# A minibinder for a DM13 domain-containing protein from Tylenchomorpha

Target sequence: MLQSGPIKVLDTKTIEVTEFTFLSDNLPAWFMVGKEIMPNAKGHIVPIFDKINKSFNCDSLREYHNETVTLRLPDPFDIKDVFWFAIFSIPRNIPLSHIYLPYNDMQLPPDLVNLQTPQCIWRRNIA

Starting minibinder: GPDLYFDAPSPLQRRIFAKKAFRRIKREHPGVNLSDFKTLRAVLKKKGVSDELIQLVWDYKLAN

Every structure here is computed, and every effect on binding is judged from those models rather than measured.

## The first helix and the N-terminal loop

We begin with three replacements in the binder's first helix: Ile16Met, Phe17Tyr and Lys20Met. Ile16 rests on the target's Tyr100 and Pro102, and Phe17 on its Ile37, Met38, Phe83 and Tyr100. Lys20 hydrogen-bonds to target Asn104 and the backbone of Val82 and Leu101. The variant is predicted to bind far worse than the start. Met16 loses Tyr100, Tyr17 loses Met38, and Met20 makes none of lysine's hydrogen bonds. Leaving those backbone groups without a donor is plausibly costly, though any of the three replacements could contribute.

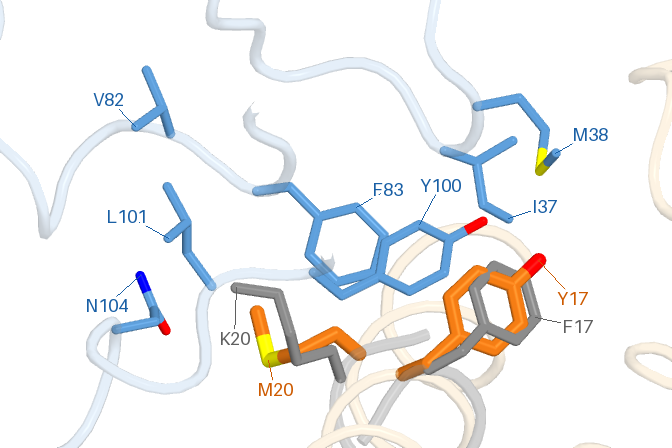
Phe17Tyr and Lys20Met near target Ile37, Met38, Val82, Phe83 and Tyr100, with old side chains gray, new ones orange and target residues blue. Each close-up shows one of several predicted models, with close polar atoms joined by dashes; some don't hold up in repeat predictions, and the text doesn't count them.

Round two pairs Phe6Val with Arg24Tyr. Phe6, in the binder's N-terminal loop, nestles among target residues including Ile7, Phe31, Phe85 and Ile87. Arg24, on the first helix, hydrogen-bonds to the backbone of target Lys35. The pair ranks worse. Tyr24 keeps arginine's contacts with Ile37 and Phe83 but loses that bond, Val6 only grazes Ser97 and His98, and the binder shifts. Valine is probably too small for this hydrophobic pocket.

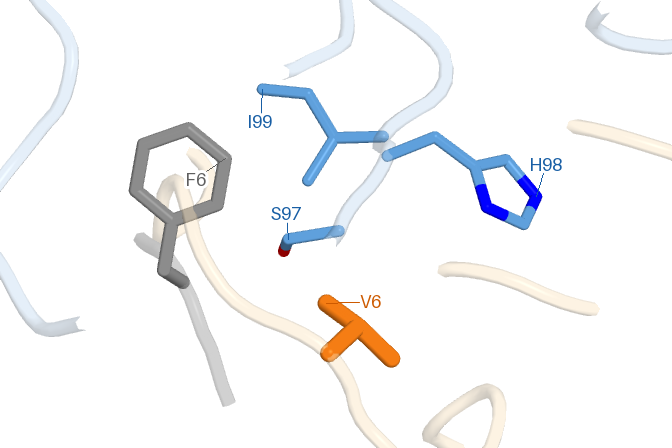
Phe6Val near target Ser97, His98 and Ile99, with the two binders overlaid.

Next come Phe6Lys, Ile25Leu and Leu53Ile. Phe6 fills its pocket, Ile25 on the first helix brushes target Ile37, and Leu53 on the third leans against target Met38. This combination is predicted to weaken binding greatly. Leu25 gains contact with Ile37, but Ile53 lets go of Met38 and Lys6 lies against Ile99. The binder moves, and its Leu4 slides over to target Phe85 and Ile87, suggesting that the pocket prefers a hydrocarbon to a charge.

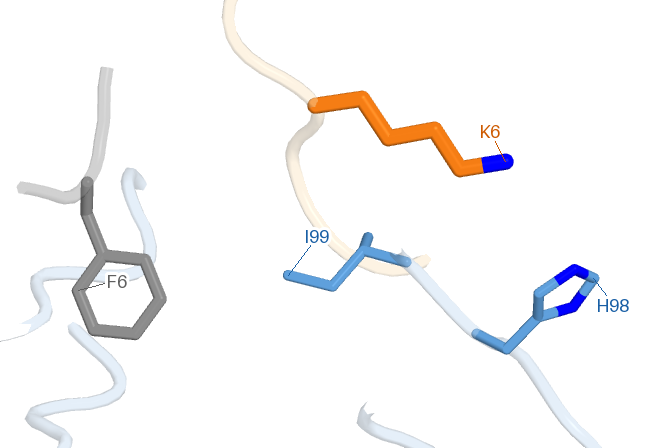
Phe6Lys beside target His98 and Ile99, with the two binders overlaid.

Round four tries Tyr5Val and Gln13Ile. The loop residue Tyr5 skims the target from Ser4 to Ile7. Gln13, on the first helix, touches target Ile99 and hydrogen-bonds to the backbone of Tyr100. The result ranks far worse. Val5 just reaches Ile99, while Ile13 contacts Tyr100 with no polar group to offer. Since Tyr5 contributes little contact, the missing hydrogen bond is the likelier cause.

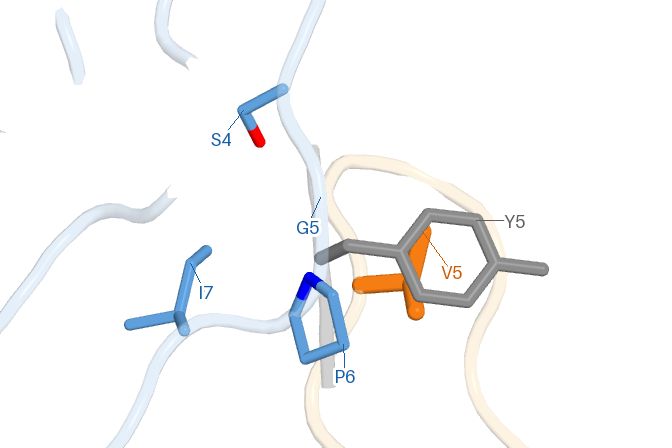
Tyr5Val alongside target Ser4, Gly5, Pro6 and Ile7.

Now take Tyr5Ala, Gln13Glu and Lys20Arg, replacing the lightly engaged tyrosine and two residues that bond to the target's backbone. These are expected to reduce affinity. Yet Ala5 skims the same surface, Glu13 still bonds to Tyr100, and Arg20 keeps lysine's hydrogen bonds while trading side-chain packing against Leu101 for Asn104. The contacts offer no clear explanation.

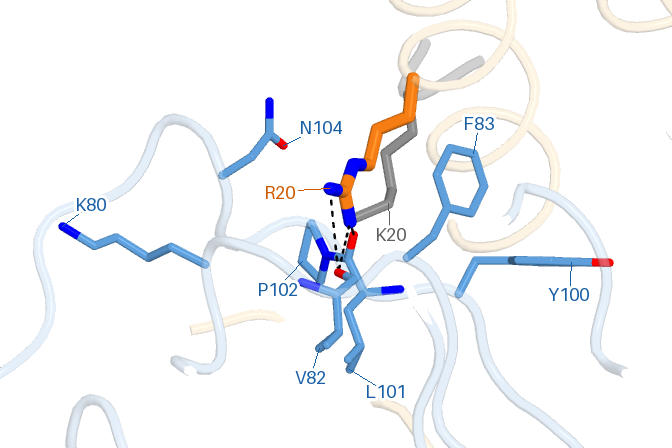
Lys20Arg among target Val82, Phe83, Leu101 and Asn104.

Round six combines Arg23Glu with Tyr60Trp. Arg23, on the first helix, forms a salt bridge with target Asp105, while Tyr60, on the third, has no lasting contact. Predicted binding is essentially unchanged, so the start remains the running best. Trp60 also stays clear of the target. Glu23 puts like charges together, and binder Lys20 loses its bond to Asn104, so neither polar link seems essential, perhaps because water competes for both.

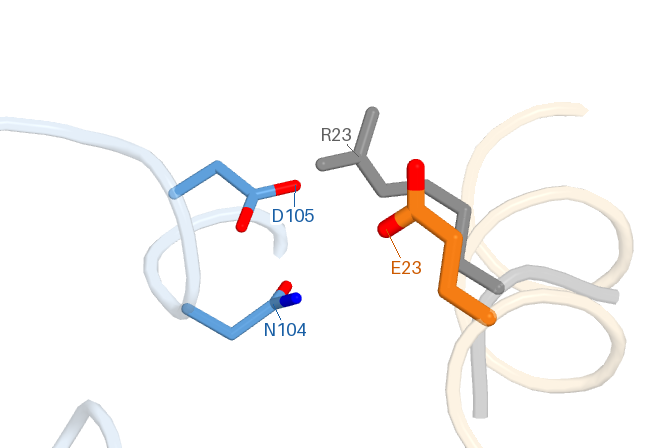
Arg23Glu near target Asn104 and Asp105.

Phe6Leu, Gln13Tyr and Arg23Gln then alter the pocket residue, the partner of Tyr100's backbone and the salt bridge. The design is predicted to bind far worse. Leu6 still reaches target Ile7 and Phe85, and Gln23 faintly touches Asp105. Tyr13 hydrogen-bonds to His98 instead of Tyr100. With the salt bridge apparently dispensable and the pocket still occupied, I suspect position 13, although it is not tested alone.

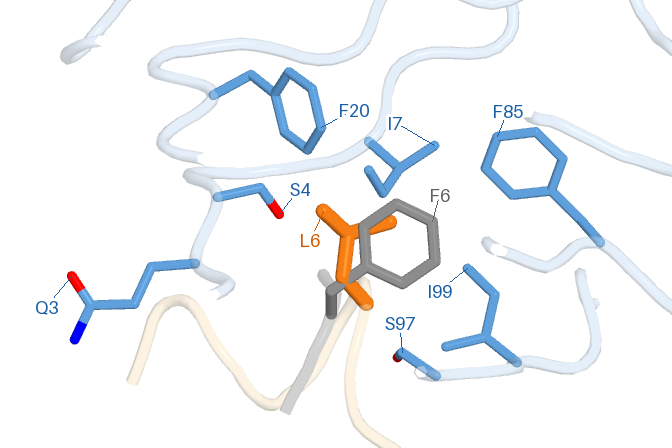
Phe6Leu among target Ser4, Ile7, Phe20, Phe85 and Ser97.

## The edges of the interface and the pocket

Round eight introduces Tyr5Met and Leu53Met, where tyrosine skims the target's N-terminal stretch and leucine meets its Met38. The variant ranks about level with the running best and is not kept. Met5 settles against target Gly5, while Met53 leaves Met38 and brushes Tyr100. Both positions appear to allow some variation.

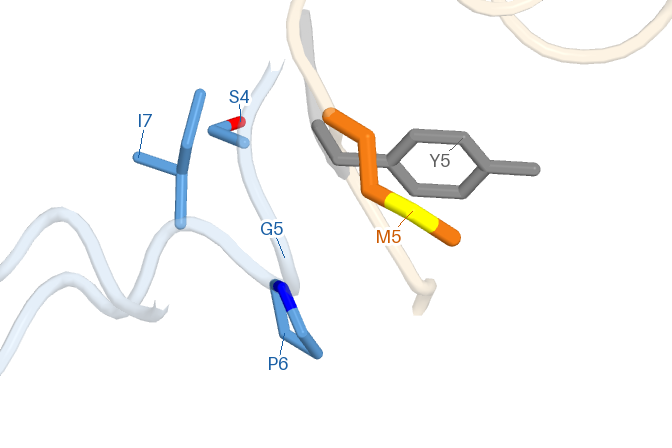
Tyr5Met next to target Ser4, Gly5, Pro6 and Ile7.

Consider Ala21Arg with Gly48Asp. Ala21, on the first helix, lies just within reach of target Phe83, and Gly48, in the loop after the second, grazes target Met38. The pair is predicted to destabilize the complex severely. No reliable binding arrangement emerges, so there are no new contacts to read. Larger, charged side chains may crowd this hydrophobic surface, or the loop may need glycine's flexibility.

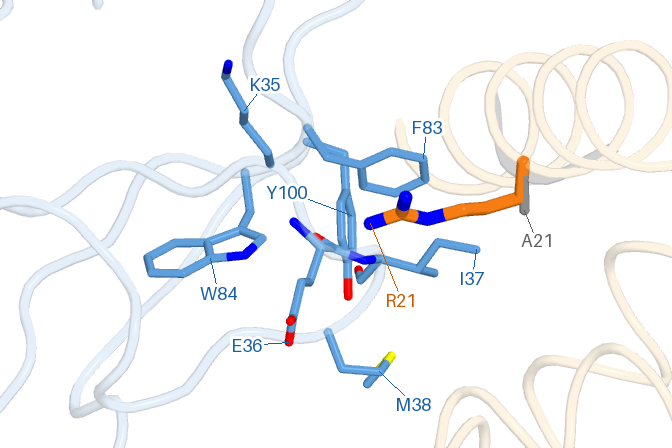
Ala21Arg overlaid on the earlier complex, near target Ile37, Met38, Phe83 and Trp84.

Round ten brings Phe6Ala and Lys20Arg, changing the pocket residue and the donor to target Val82 and Leu101. It ranks far worse. Arg20 preserves the hydrogen bonds, but Ala6 makes only glancing contact with Leu96 and Ser97. The binder shifts, and its Leu4 again moves toward Phe85 and Ile87, giving up its backbone bond to target Ile7. The vacated pocket is the likelier problem, though arginine may add to it.

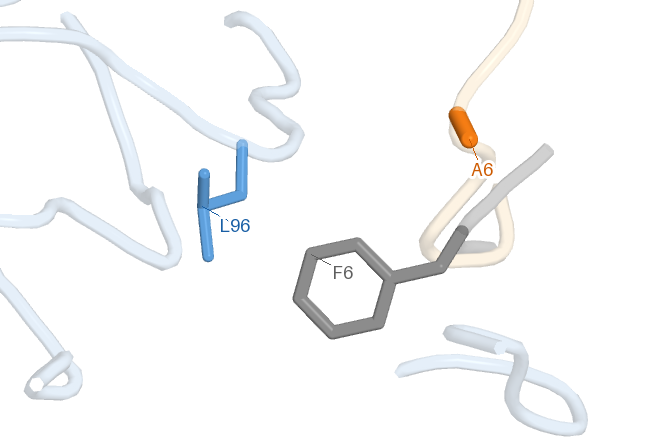
Phe6Ala near target Leu96, with the two binders overlaid.

We turn to Thr39Val, Lys47Arg and Ser50Asn, in and just after the binder's second helix. Only Lys47 has a steady target contact, with Ile37. Together they are predicted to strengthen binding, and this design becomes the running best. Arg47 stays against Ile37, while Val39 and Asn50 remain off the target. Farther away, binder Tyr5 gains contact with Pro6 and binder Phe6 with Val17, while Lys20 loses its Asn104 bond. The benefit may be indirect, and no single replacement can take the credit.

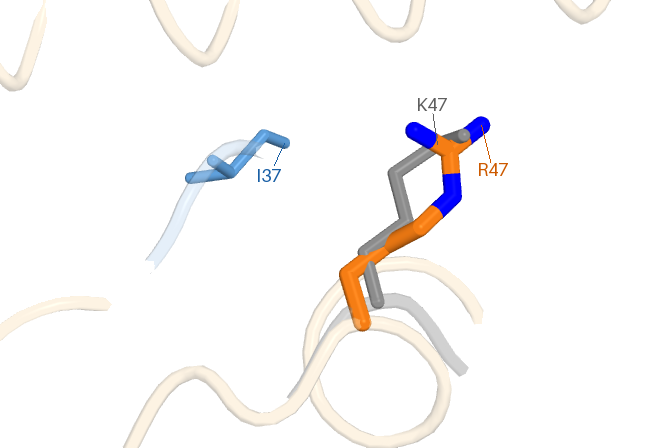
Lys47Arg beside target Ile37.

On that background, round twelve tests Phe6Leu and Arg23Glu, at the pocket and the Asp105 salt bridge. Predicted affinity holds about steady, and the running best stays. Glu23 again faces a like charge. Leu6 contacts target Ile7, Phe20, Phe85 and Ile87, and its backbone bonds to Ser4 and Ser97. A sizeable aliphatic side chain can apparently serve here, which strengthens the suspicion of Gln13Tyr in round seven.

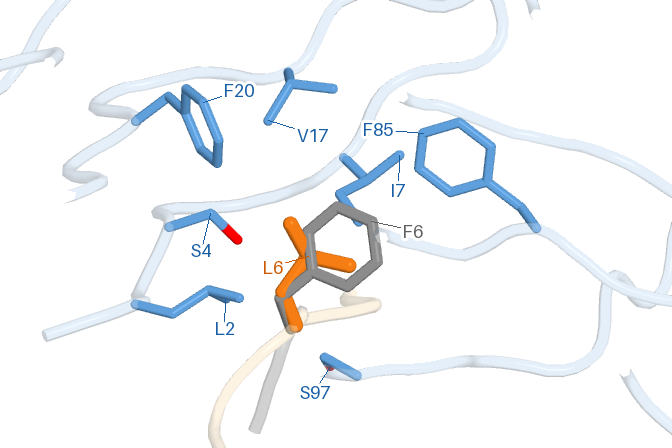
Phe6Leu among target Leu2, Ile7, Val17, Phe20 and Phe85.

## Along the target's strands

Round thirteen makes Leu4Val, Gln13Phe and Leu44Val. Binder Leu4 pairs its backbone with target Ile7 and touches Ile99 and Tyr103. Gln13 bonds to target Tyr100, and Leu44, on the second helix, brushes target Ile37. The variant ranks far worse. Its position on the target is too uncertain to interpret. Phenylalanine cannot make glutamine's hydrogen bond, but shortening either leucine could also matter.

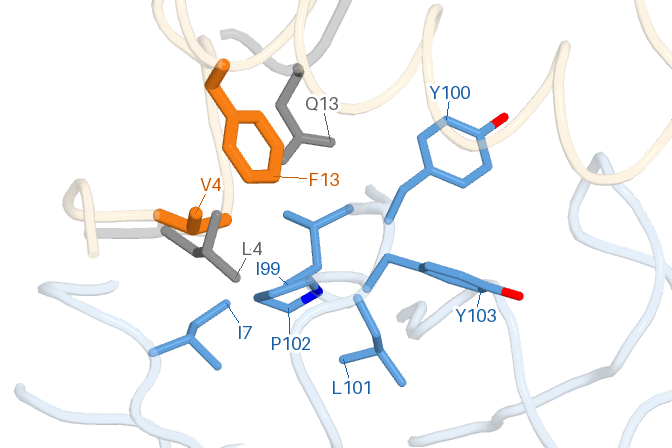
Leu4Val and Gln13Phe near target Ile7, Ile99, Tyr100 and Tyr103.

Gln13Tyr, Phe17Ile and Ile25Met follow, all on the first helix. The original residues supply the Tyr100 bond, the packing across target Ile37, Met38 and Phe83, and a light touch on Ile37, respectively. The set is expected to reduce affinity sharply. Met25 changes little, but Tyr13 moves to Pro102 and Met106 without the bond, and Ile17 loses Ile37 and Met38. Both losses probably count.

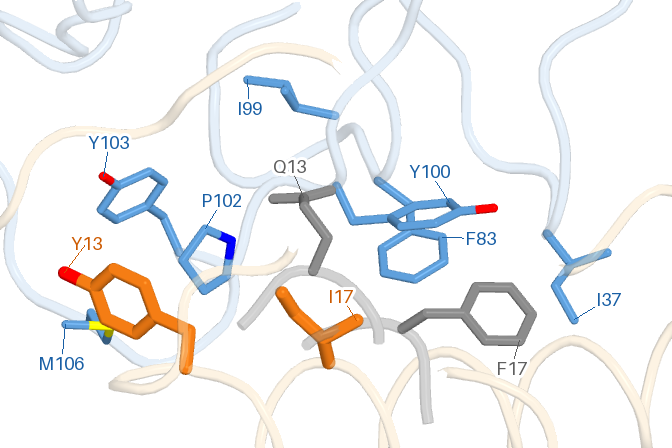
Phe17Ile and Gln13Tyr among target Ile37, Phe83, Tyr100, Pro102 and Met106.

Round fifteen places Asp3Pro and Pro9Asp in the N-terminal loop, where neither original residue holds a steady target contact. The design is predicted to bind better and takes over as the running best. Pro3 just brushes target Pro6, and Asp9 stays free. Binder Ala8, Gln13 and Lys20 gain packing against His98, Tyr100 and Asn104, respectively, while Phe6 loses Leu2 and Ser4. Relocating a rigid proline may help the loop settle along the target, though the two effects cannot be separated.

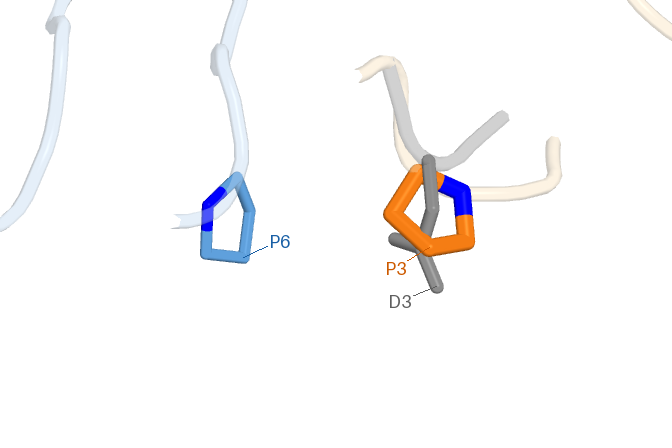
Asp3Pro next to target Pro6.

Round sixteen applies Tyr5Arg, Phe17Leu and Ile25Val. By now Tyr5 lies against target Gly5 and Pro6, Phe17 still spans its hydrophobic patch, and Ile25 grazes Ile37. These replacements are predicted to weaken binding greatly. Arg5 keeps only Pro6, and Val25 still grazes Ile37. Leu17, like isoleucine before it, loses Ile37 and Met38, and a new backbone bond between binder Ala8 and target His98 does not compensate. The patch seems to need phenylalanine's reach.

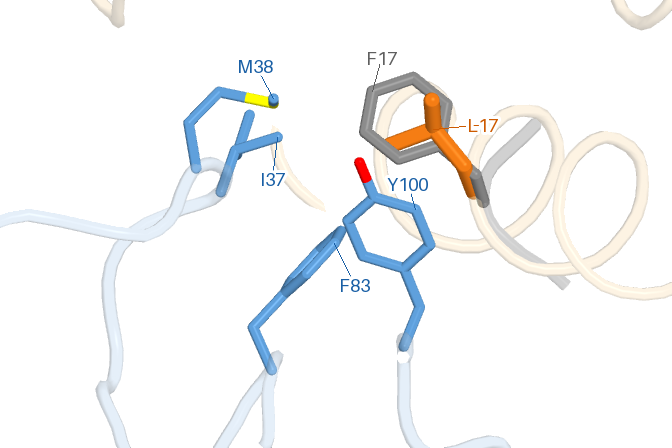
Phe17Leu facing target Ile37, Met38, Phe83 and Tyr100.

## The whole interface

The best design comes from round fifteen and carries Asp3Pro, Pro9Asp, Thr39Val, Lys47Arg and Ser50Asn. It ranks far better than the start, with a confidently predicted interface.

Final sequence: GPPLYFDADSPLQRRIFAKKAFRRIKREHPGVNLSDFKVLRAVLKKRGVNDELIQLVWDYKLAN

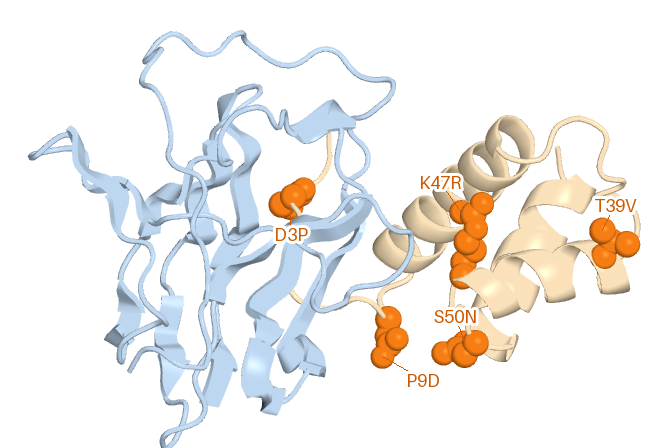
The final complex, with the target pale blue, the binder pale orange and side chains that differ from the start as orange spheres.

So what does this target want? The predictions favor a large hydrophobic residue at binder position 6, phenylalanine or leucine, against target Ile7, Phe85 and Ile87, with binder Leu4 pairing its backbone to Ile7. They favor phenylalanine at 17, spanning target Ile37, Met38, Phe83 and Tyr100, with Ile16 alongside. They also favor side chains that bond to the target's backbone: Gln13 to Tyr100, Lys20 to Val82 and Leu101, and possibly Arg24 to Lys35.

Since every round combines replacements, these preferences are inferences. The models argue against small or charged residues at binder position 6, hydrophobic or aromatic ones at 13, smaller aliphatic ones at 17, and bulky charges placed at 21 and 48 together. The Asp105 salt bridge appears optional. The predicted gains come from keeping the central side chains and adjusting the loops and second helix around them.